Interviewer: A tryptophan on a helix marks this site on Aminodeoxychorismate synthase component 2, the target of a 63-residue minibinder.

The target sequence is MILLIDNYDSFTWNLYQYFCELGAQVEVRRNDEITLADIAAIAPRKIVISPGPCTPDESGISLDIIRHYSGTLPILGVCLGHQAIAQVFGARIIRAKQVMHGKTSPVTHTGQGVFRGLNNPLTVTRYHSLLIDPPSLPDCFEVTAWSETQEIMGIRHRQWDLEGVQFHPESILSEQGHELLNNFLHRADL

The binder starts as DLELFLYYLKQFFYEYGKMFEYYEEIIEEDPDDEEAREDLEFLEEAFEKNYEYYEKTFEKLLQ

Here is the predicted structure of the unmutated complex.
């Protein structure tokens, strides 16, 4: 019952497998092979936006999905998907000073959202050349995680189930990746 | 699904191939760049561990 939007990234396989290992039913669709009408017909309970190359402007339907479903369905964005969420709400996406090609680094976090109950700091894998420009992040989001150099590593909408992480929890080199994704699957219920 | 597995495995080799080329070009231009050599070594280890995960998930498909 999770729709996973594939932005043509190999780590979508890991993301798919991690959710399946957690017991989720997952439908994978490429960002240029699905419409909003198709999504309505699928009737997913949650949406995940995968990592991907380039900028959010090249993420196919991903921006439209975020515009349409924010506040309606839970959305998690990973790497490019995290940037796409921020961009839809007016944040600028800028080049990182240092490109990350699969290195691990510690992130500090708030223990909220997907970070609930995780180690702090958390060792994560980073594959990115782009970042959210911190001054441009709209007030409707709170920052949930930071790198050692104060780069934004996580965001969460203050009111809606709409969350993103800049790093790759689905990488086998990332600490507690299954636990992080499970926190998205199983939010606190009434 | 075997079709999804093969698709992502091809993408995996493509993406890591580009990352290997990135560091190999840096090292060709400056063979004394120790940071680039360490990054390439780490990338090789990351490649091996991620490839092992593909093998593990492939074995599940065959069950």

What are the outcomes based on?

Designer: Every structure and every verdict on binding here comes from computation, with nothing measured. Each variant makes swaps in the baseline, the best binder so far, and is compared with it.

Interviewer: What does Y54M do in the binder's second helix?

Designer: Tyr54 touches target Trp13 and hydrogen-bonds to the Ser10 backbone. The swap is predicted to boost binding and is kept. Met54 retains only the Trp13 contact, so a flexible, nonpolar side chain may fit better there.

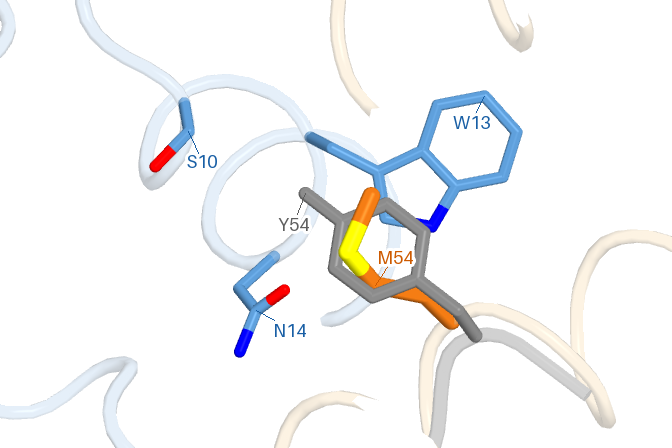
Y54M is shown with the old side chain gray, the new one orange, and target Ser10, Trp13 and Asn14 blue. These views use one predicted model apiece and draw its polar contacts as dashes; the discussion ignores those that don't recur across predictions.

Interviewer: And F5G with Y8I, in the first helix?

Designer: Both original rings touch target Trp13, and binder Tyr8 also hydrogen-bonds to target Asp6. Predicted binding diminishes sharply, so the baseline stays. No reliable complex emerges, perhaps because two rings vanish and glycine loosens the helix.

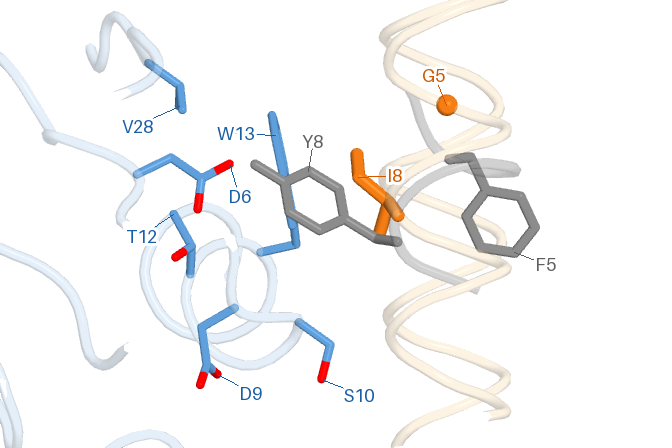
Y8I and F5G appear with target residues including Asp6, Ser10 and Trp13.

Interviewer: What about Y23K with L43M?

Designer: Tyr23 rests against target His101, which Leu43 only grazes. This pair is predicted to diminish binding greatly and is dropped. The binder's placement becomes uncertain; lysine may be a poor substitute for a ring against histidine.

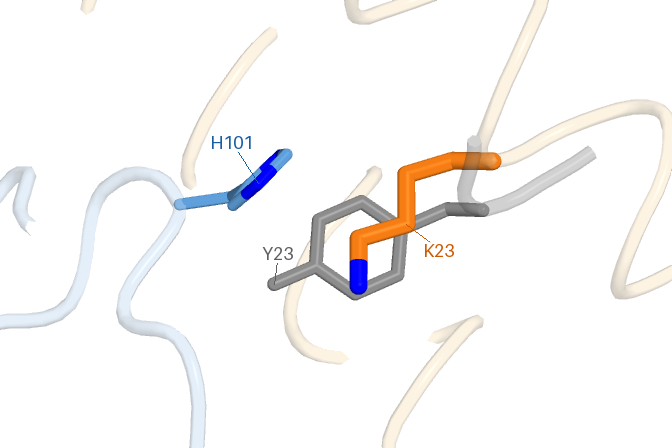
Y23K is shown beside target His101.

Interviewer: How do Q11N and M19I fare?

Designer: Gln11 meets target Ser10, while Met19 lies against target His101 and Tyr127. Modelled binding diminishes steeply, and neither is kept. There is no trustworthy structure to inspect, but shorter side chains might fail to reach those partners.

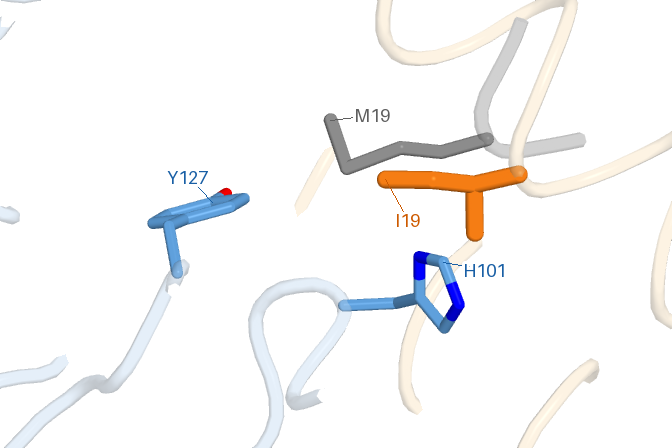
M19I appears with target His101 and Tyr127.

Interviewer: What happens with A46D and Y53F?

Designer: In the second helix, Ala46 hardly reaches target Tyr127. Tyr53 sits among target Asn14, Gln17, Tyr18 and Ile172 and hydrogen-bonds to Glu21. A large boost in binding is predicted, and both enter the baseline. Asp46 hydrogen-bonds to target Tyr127, while Phe53 keeps its neighbours except Glu21. Binder Tyr23 and Asn50 gain hydrogen bonds too. The added polar contacts may explain the gain, though neither swap is tested alone.

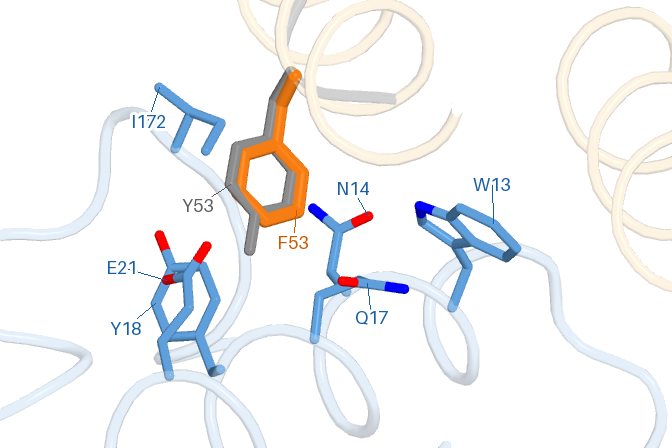
Y53F is shown among target residues including Asn14, Gln17, Tyr18 and Ile172.

Interviewer: And Y16H with T57H?

Designer: Tyr16 hydrogen-bonds to target Tyr127, and Thr57 to target Trp13. Binding is expected to diminish greatly, so both originals stay. His16 touches target Phe11 and His57 bonds to target Glu21, apparently poor compensation for the two lost bonds.

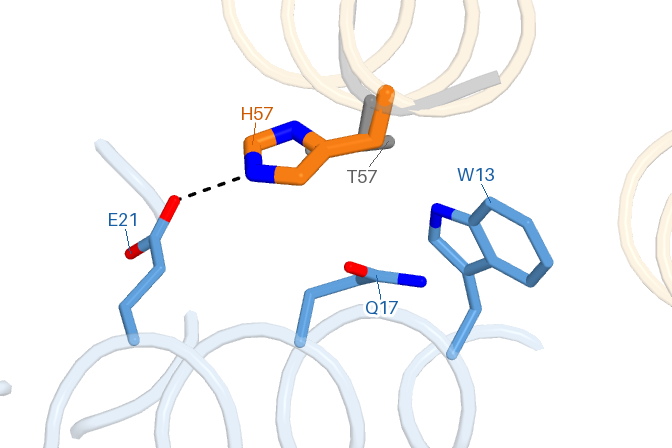
T57H appears with target Trp13, Gln17 and Glu21.

Interviewer: What of F5L with K49A?

Designer: Phe5 contacts target Trp13, and Lys49 lies against target Ile172 and Leu173. Together the swaps boost predicted binding and are carried forward. The smaller residues keep those contacts, and binder Tyr7 gains a hydrogen bond to target Asp6. Removing a charge beside two nonpolar residues plausibly helps.

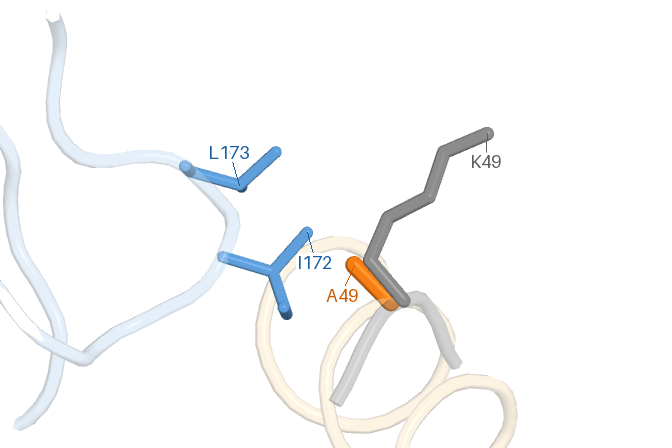
K49A is shown beside target Ile172 and Leu173.

Interviewer: How about E15M with F42V?

Designer: Glu15 hydrogen-bonds to target Ser10, despite the nearby negative charge of Asp9. Phe42 covers target Gly102, Lys103, Thr104 and Leu173. The variant is predicted to diminish binding and is set aside. Met15 touches target Phe11 instead, and Val42 scarcely reaches its patch; either change could matter.

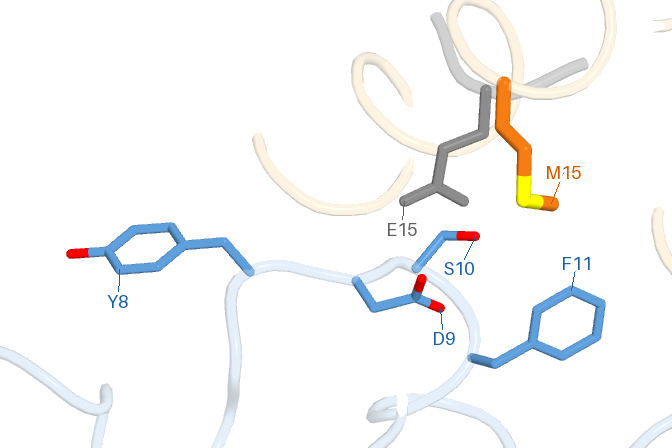
E15M appears with target Tyr8, Asp9, Ser10 and Phe11.

Interviewer: What do E35R and D46L do?

Designer: Glu35 forms a salt bridge with target Lys103, and Asp46 bonds to target Tyr127. Computed binding diminishes sharply, leaving the baseline in place. No dependable arrangement is found. Arginine may repel the lysine, and leucine's side chain cannot hydrogen-bond.

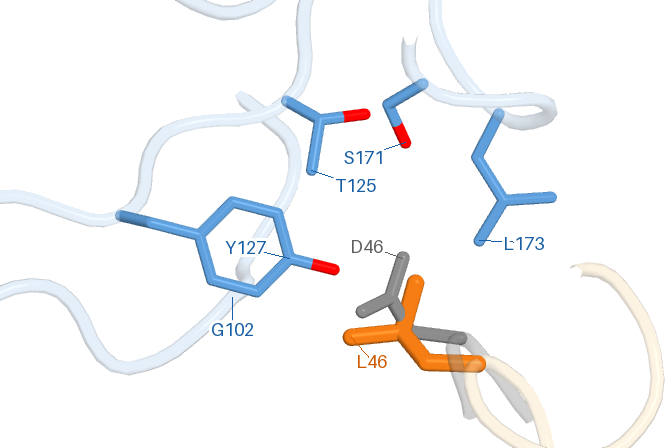
D46L is shown with target residues including Tyr127, Ser171 and Leu173.

Interviewer: And F42L alone?

Designer: Phe42 spans the target strand around Lys103 and reaches Leu173. Predicted binding is essentially unchanged, and phenylalanine stays. Leu42 only brushes the strand, suggesting that the ring's broad contact is dispensable.

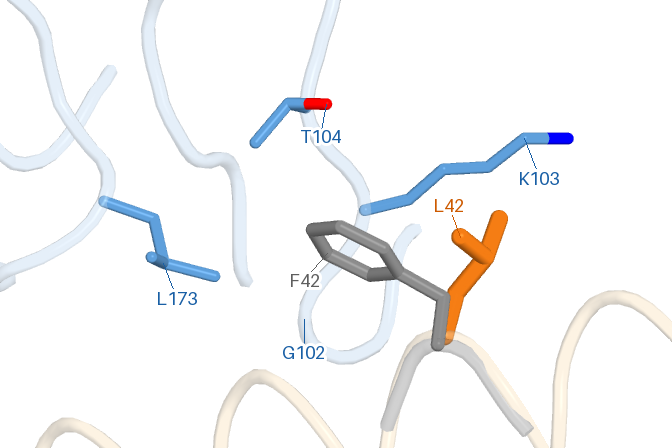
F42L appears with target Gly102, Lys103, Thr104 and Leu173.

Interviewer: What about Y22W with N50F?

Designer: Tyr22 touches target His101. Asn50 hydrogen-bonds to target Asn14, Ser171 and the Ile172 backbone. The prediction is greatly diminished binding, so both swaps are discarded. The binder cannot be placed reliably; a bulky ring probably disrupts asparagine's polar network, though Trp22 may contribute.

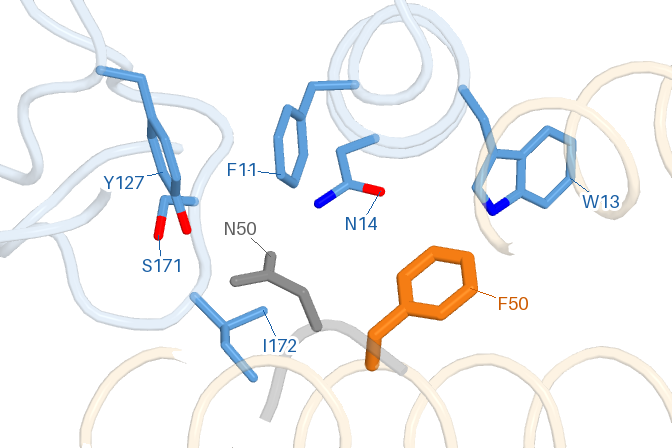
N50F is shown among target residues including Asn14, Ser171 and Ile172.

Interviewer: And F12M with F53K?

Designer: Phe12 meets target Ser10, and Phe53 nestles by target Tyr18 and Ile172. These swaps diminish modelled binding severely and are dropped. The resulting geometry is uncertain, but burying lysine's charge where a ring sat could be costly.

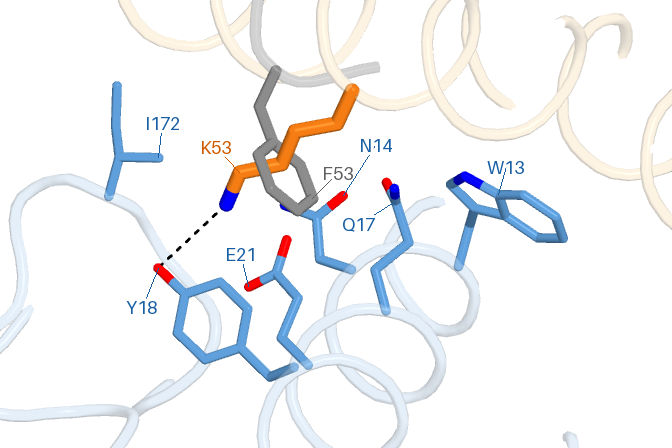
F53K appears with target residues including Gln17, Tyr18, Glu21 and Ile172.

Interviewer: How do D46E and A49K fare?

Designer: Asp46 bonds to target Tyr127, while Ala49 touches target Ile172 and Leu173. Binding is predicted to diminish greatly, and the baseline holds. No convincing complex results. Since an earlier baseline accommodates Lys49, glutamate's extra length is the likelier problem.

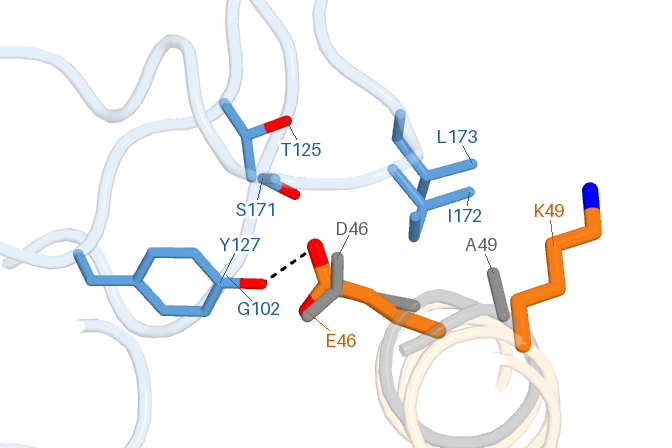
D46E and A49K are shown with target residues including Tyr127, Ile172 and Leu173.

Interviewer: What happens with Y23S and D46Y?

Designer: Tyr23 hydrogen-bonds to the target's His101 backbone, and Asp46 to its Tyr127. Expected binding diminishes steeply, so neither swap survives. With no reliable placement, I can only infer that serine is too short or tyrosine too bulky.

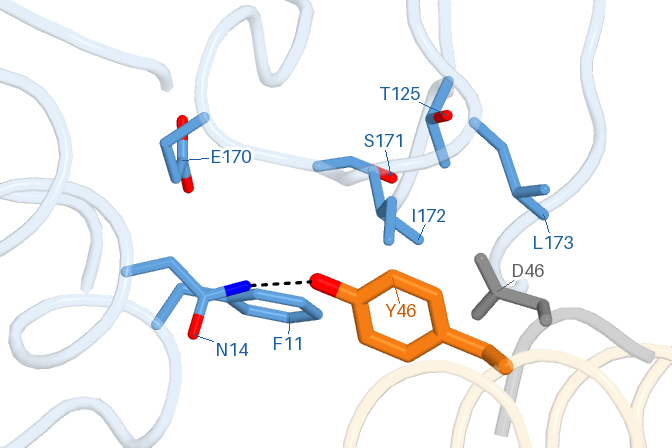
D46Y appears with target residues including Phe11, Ser171 and Leu173.

Interviewer: And E15W with L61F?

Designer: Glu15 bonds to target Ser10, and Leu61 skims target Trp13. The pair diminishes predicted binding and is not kept. Trp15 reaches target Pro53 and Phe61 leans on Trp13, but the Ser10 bonds disappear, as do hydrogen bonds from binder Tyr7 and Gln11. Bulk at position 15 may unsettle its neighbours.

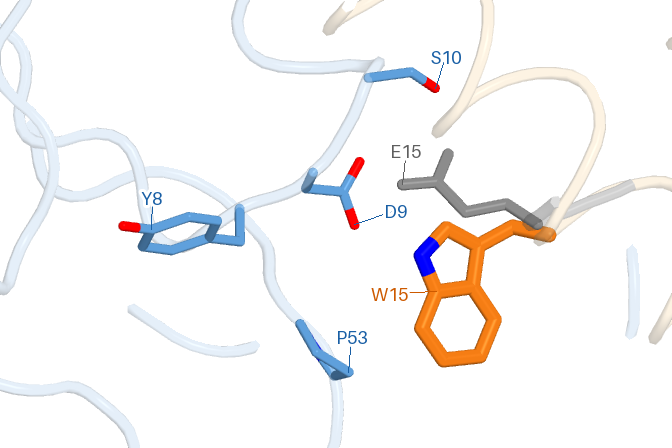
E15W is shown with target Tyr8, Asp9, Ser10 and Pro53.

Interviewer: What of Y8W with F12I?

Designer: Binder Tyr8 contacts target Asp6, Ser10, Thr12 and Trp13, and Phe12 also touches Ser10. Computed binding is greatly diminished, so the originals remain. Trp8 keeps the hydrogen bond to Asp6, but both positions largely lose Ser10, and binder Tyr7 and Gln11 lose hydrogen bonds. Shape seems to matter beyond that retained bond.

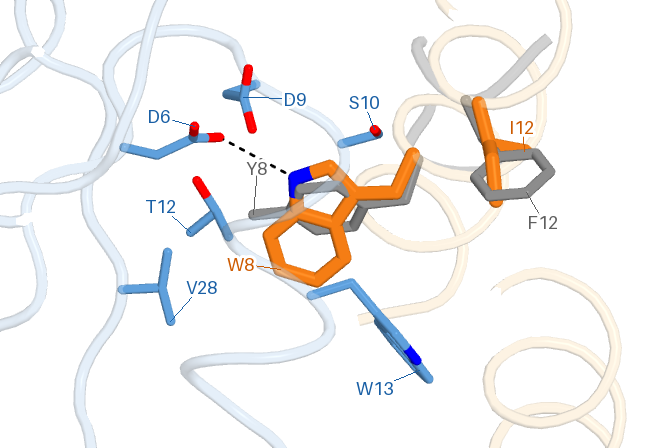
Y8W and F12I appear with target residues including Asp6, Ser10, Trp13 and Val28.

Interviewer: How about D1Q with Q11L?

Designer: Asp1, at the binder's tip, has no lasting target contact. Gln11 touches target Ser10 and hydrogen-bonds to the backbone of target Tyr8. This variant is predicted to boost binding and becomes the baseline. Leu11 lies along target Tyr8, Asp9 and Ser10 while Gln1 stays free, so broader packing is the likelier reason.

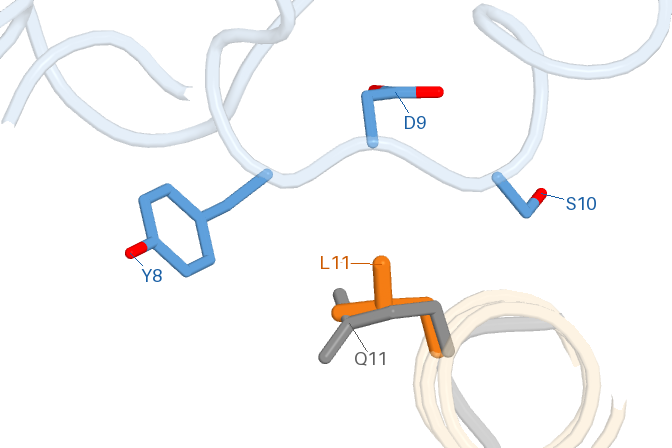
Q11L is shown beside target Tyr8, Asp9 and Ser10.

Interviewer: And E15N with F58M?

Designer: Glu15 bonds to target Ser10 near Asp9, and Phe58 touches target Trp13. Modelled binding stays about level, and the baseline is retained. Met58 keeps the Trp13 contact, while Asn15 hardly meets the target. Relief of charge repulsion may offset the lost hydrogen bonds.

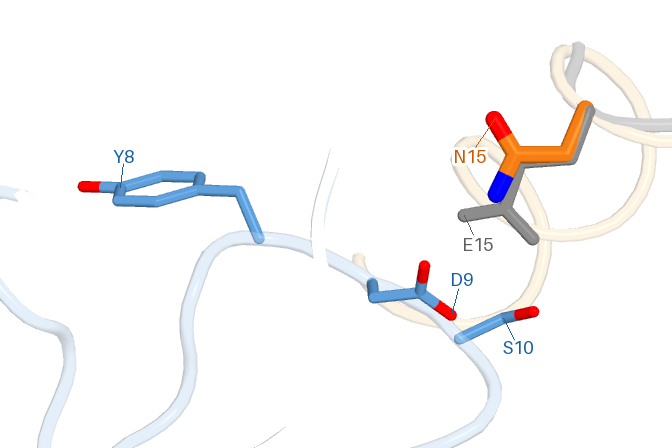
E15N appears with target Tyr8, Asp9 and Ser10.

Interviewer: Which design comes out best overall?

Designer: The one carrying D1Q, F5L, Q11L, A46D, K49A, Y53F and Y54M. Its interface is confidently modelled, and together these swaps are predicted to boost binding greatly over the start.

Its sequence is QLELLLYYLKLFFYEYGKMFEYYEEIIEEDPDDEEAREDLEFLEEDFEANYEFMEKTFEKLLQ

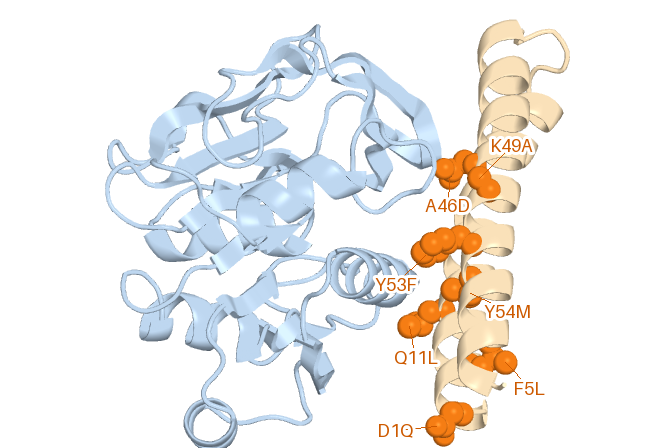
The final complex shows the target in pale blue and the binder in pale orange, with side chains that differ from the start as orange spheres.

Interviewer: So what does this target want from a binder?

Designer: The predictions favor nonpolar packing around well-fitted hydrogen bonds, though paired swaps leave most individual roles inferred. On the binder's first helix, they favor tyrosines at 7 and 8 bonding to target Asp6, Leu11 and Phe12 against target Ser10, and Met19, Tyr22 and Tyr23 around target His101.

On the second helix, they favor short polar side chains at 46 and 50: aspartate for target Tyr127, and asparagine for target Asn14 and Ser171. Nonpolar Ala49 and Phe53 cover target Ile172, while Met54 and hydrogen-bonding Thr57 meet target Trp13.

Binder position 42 tolerates leucine, and 15 and 58 together accept asparagine and methionine. The predictions disfavor variants that enlarge 46 or 50, put lysine at 53, replace the tyrosines at 8 or 23, or place a large nonpolar side chain at 15.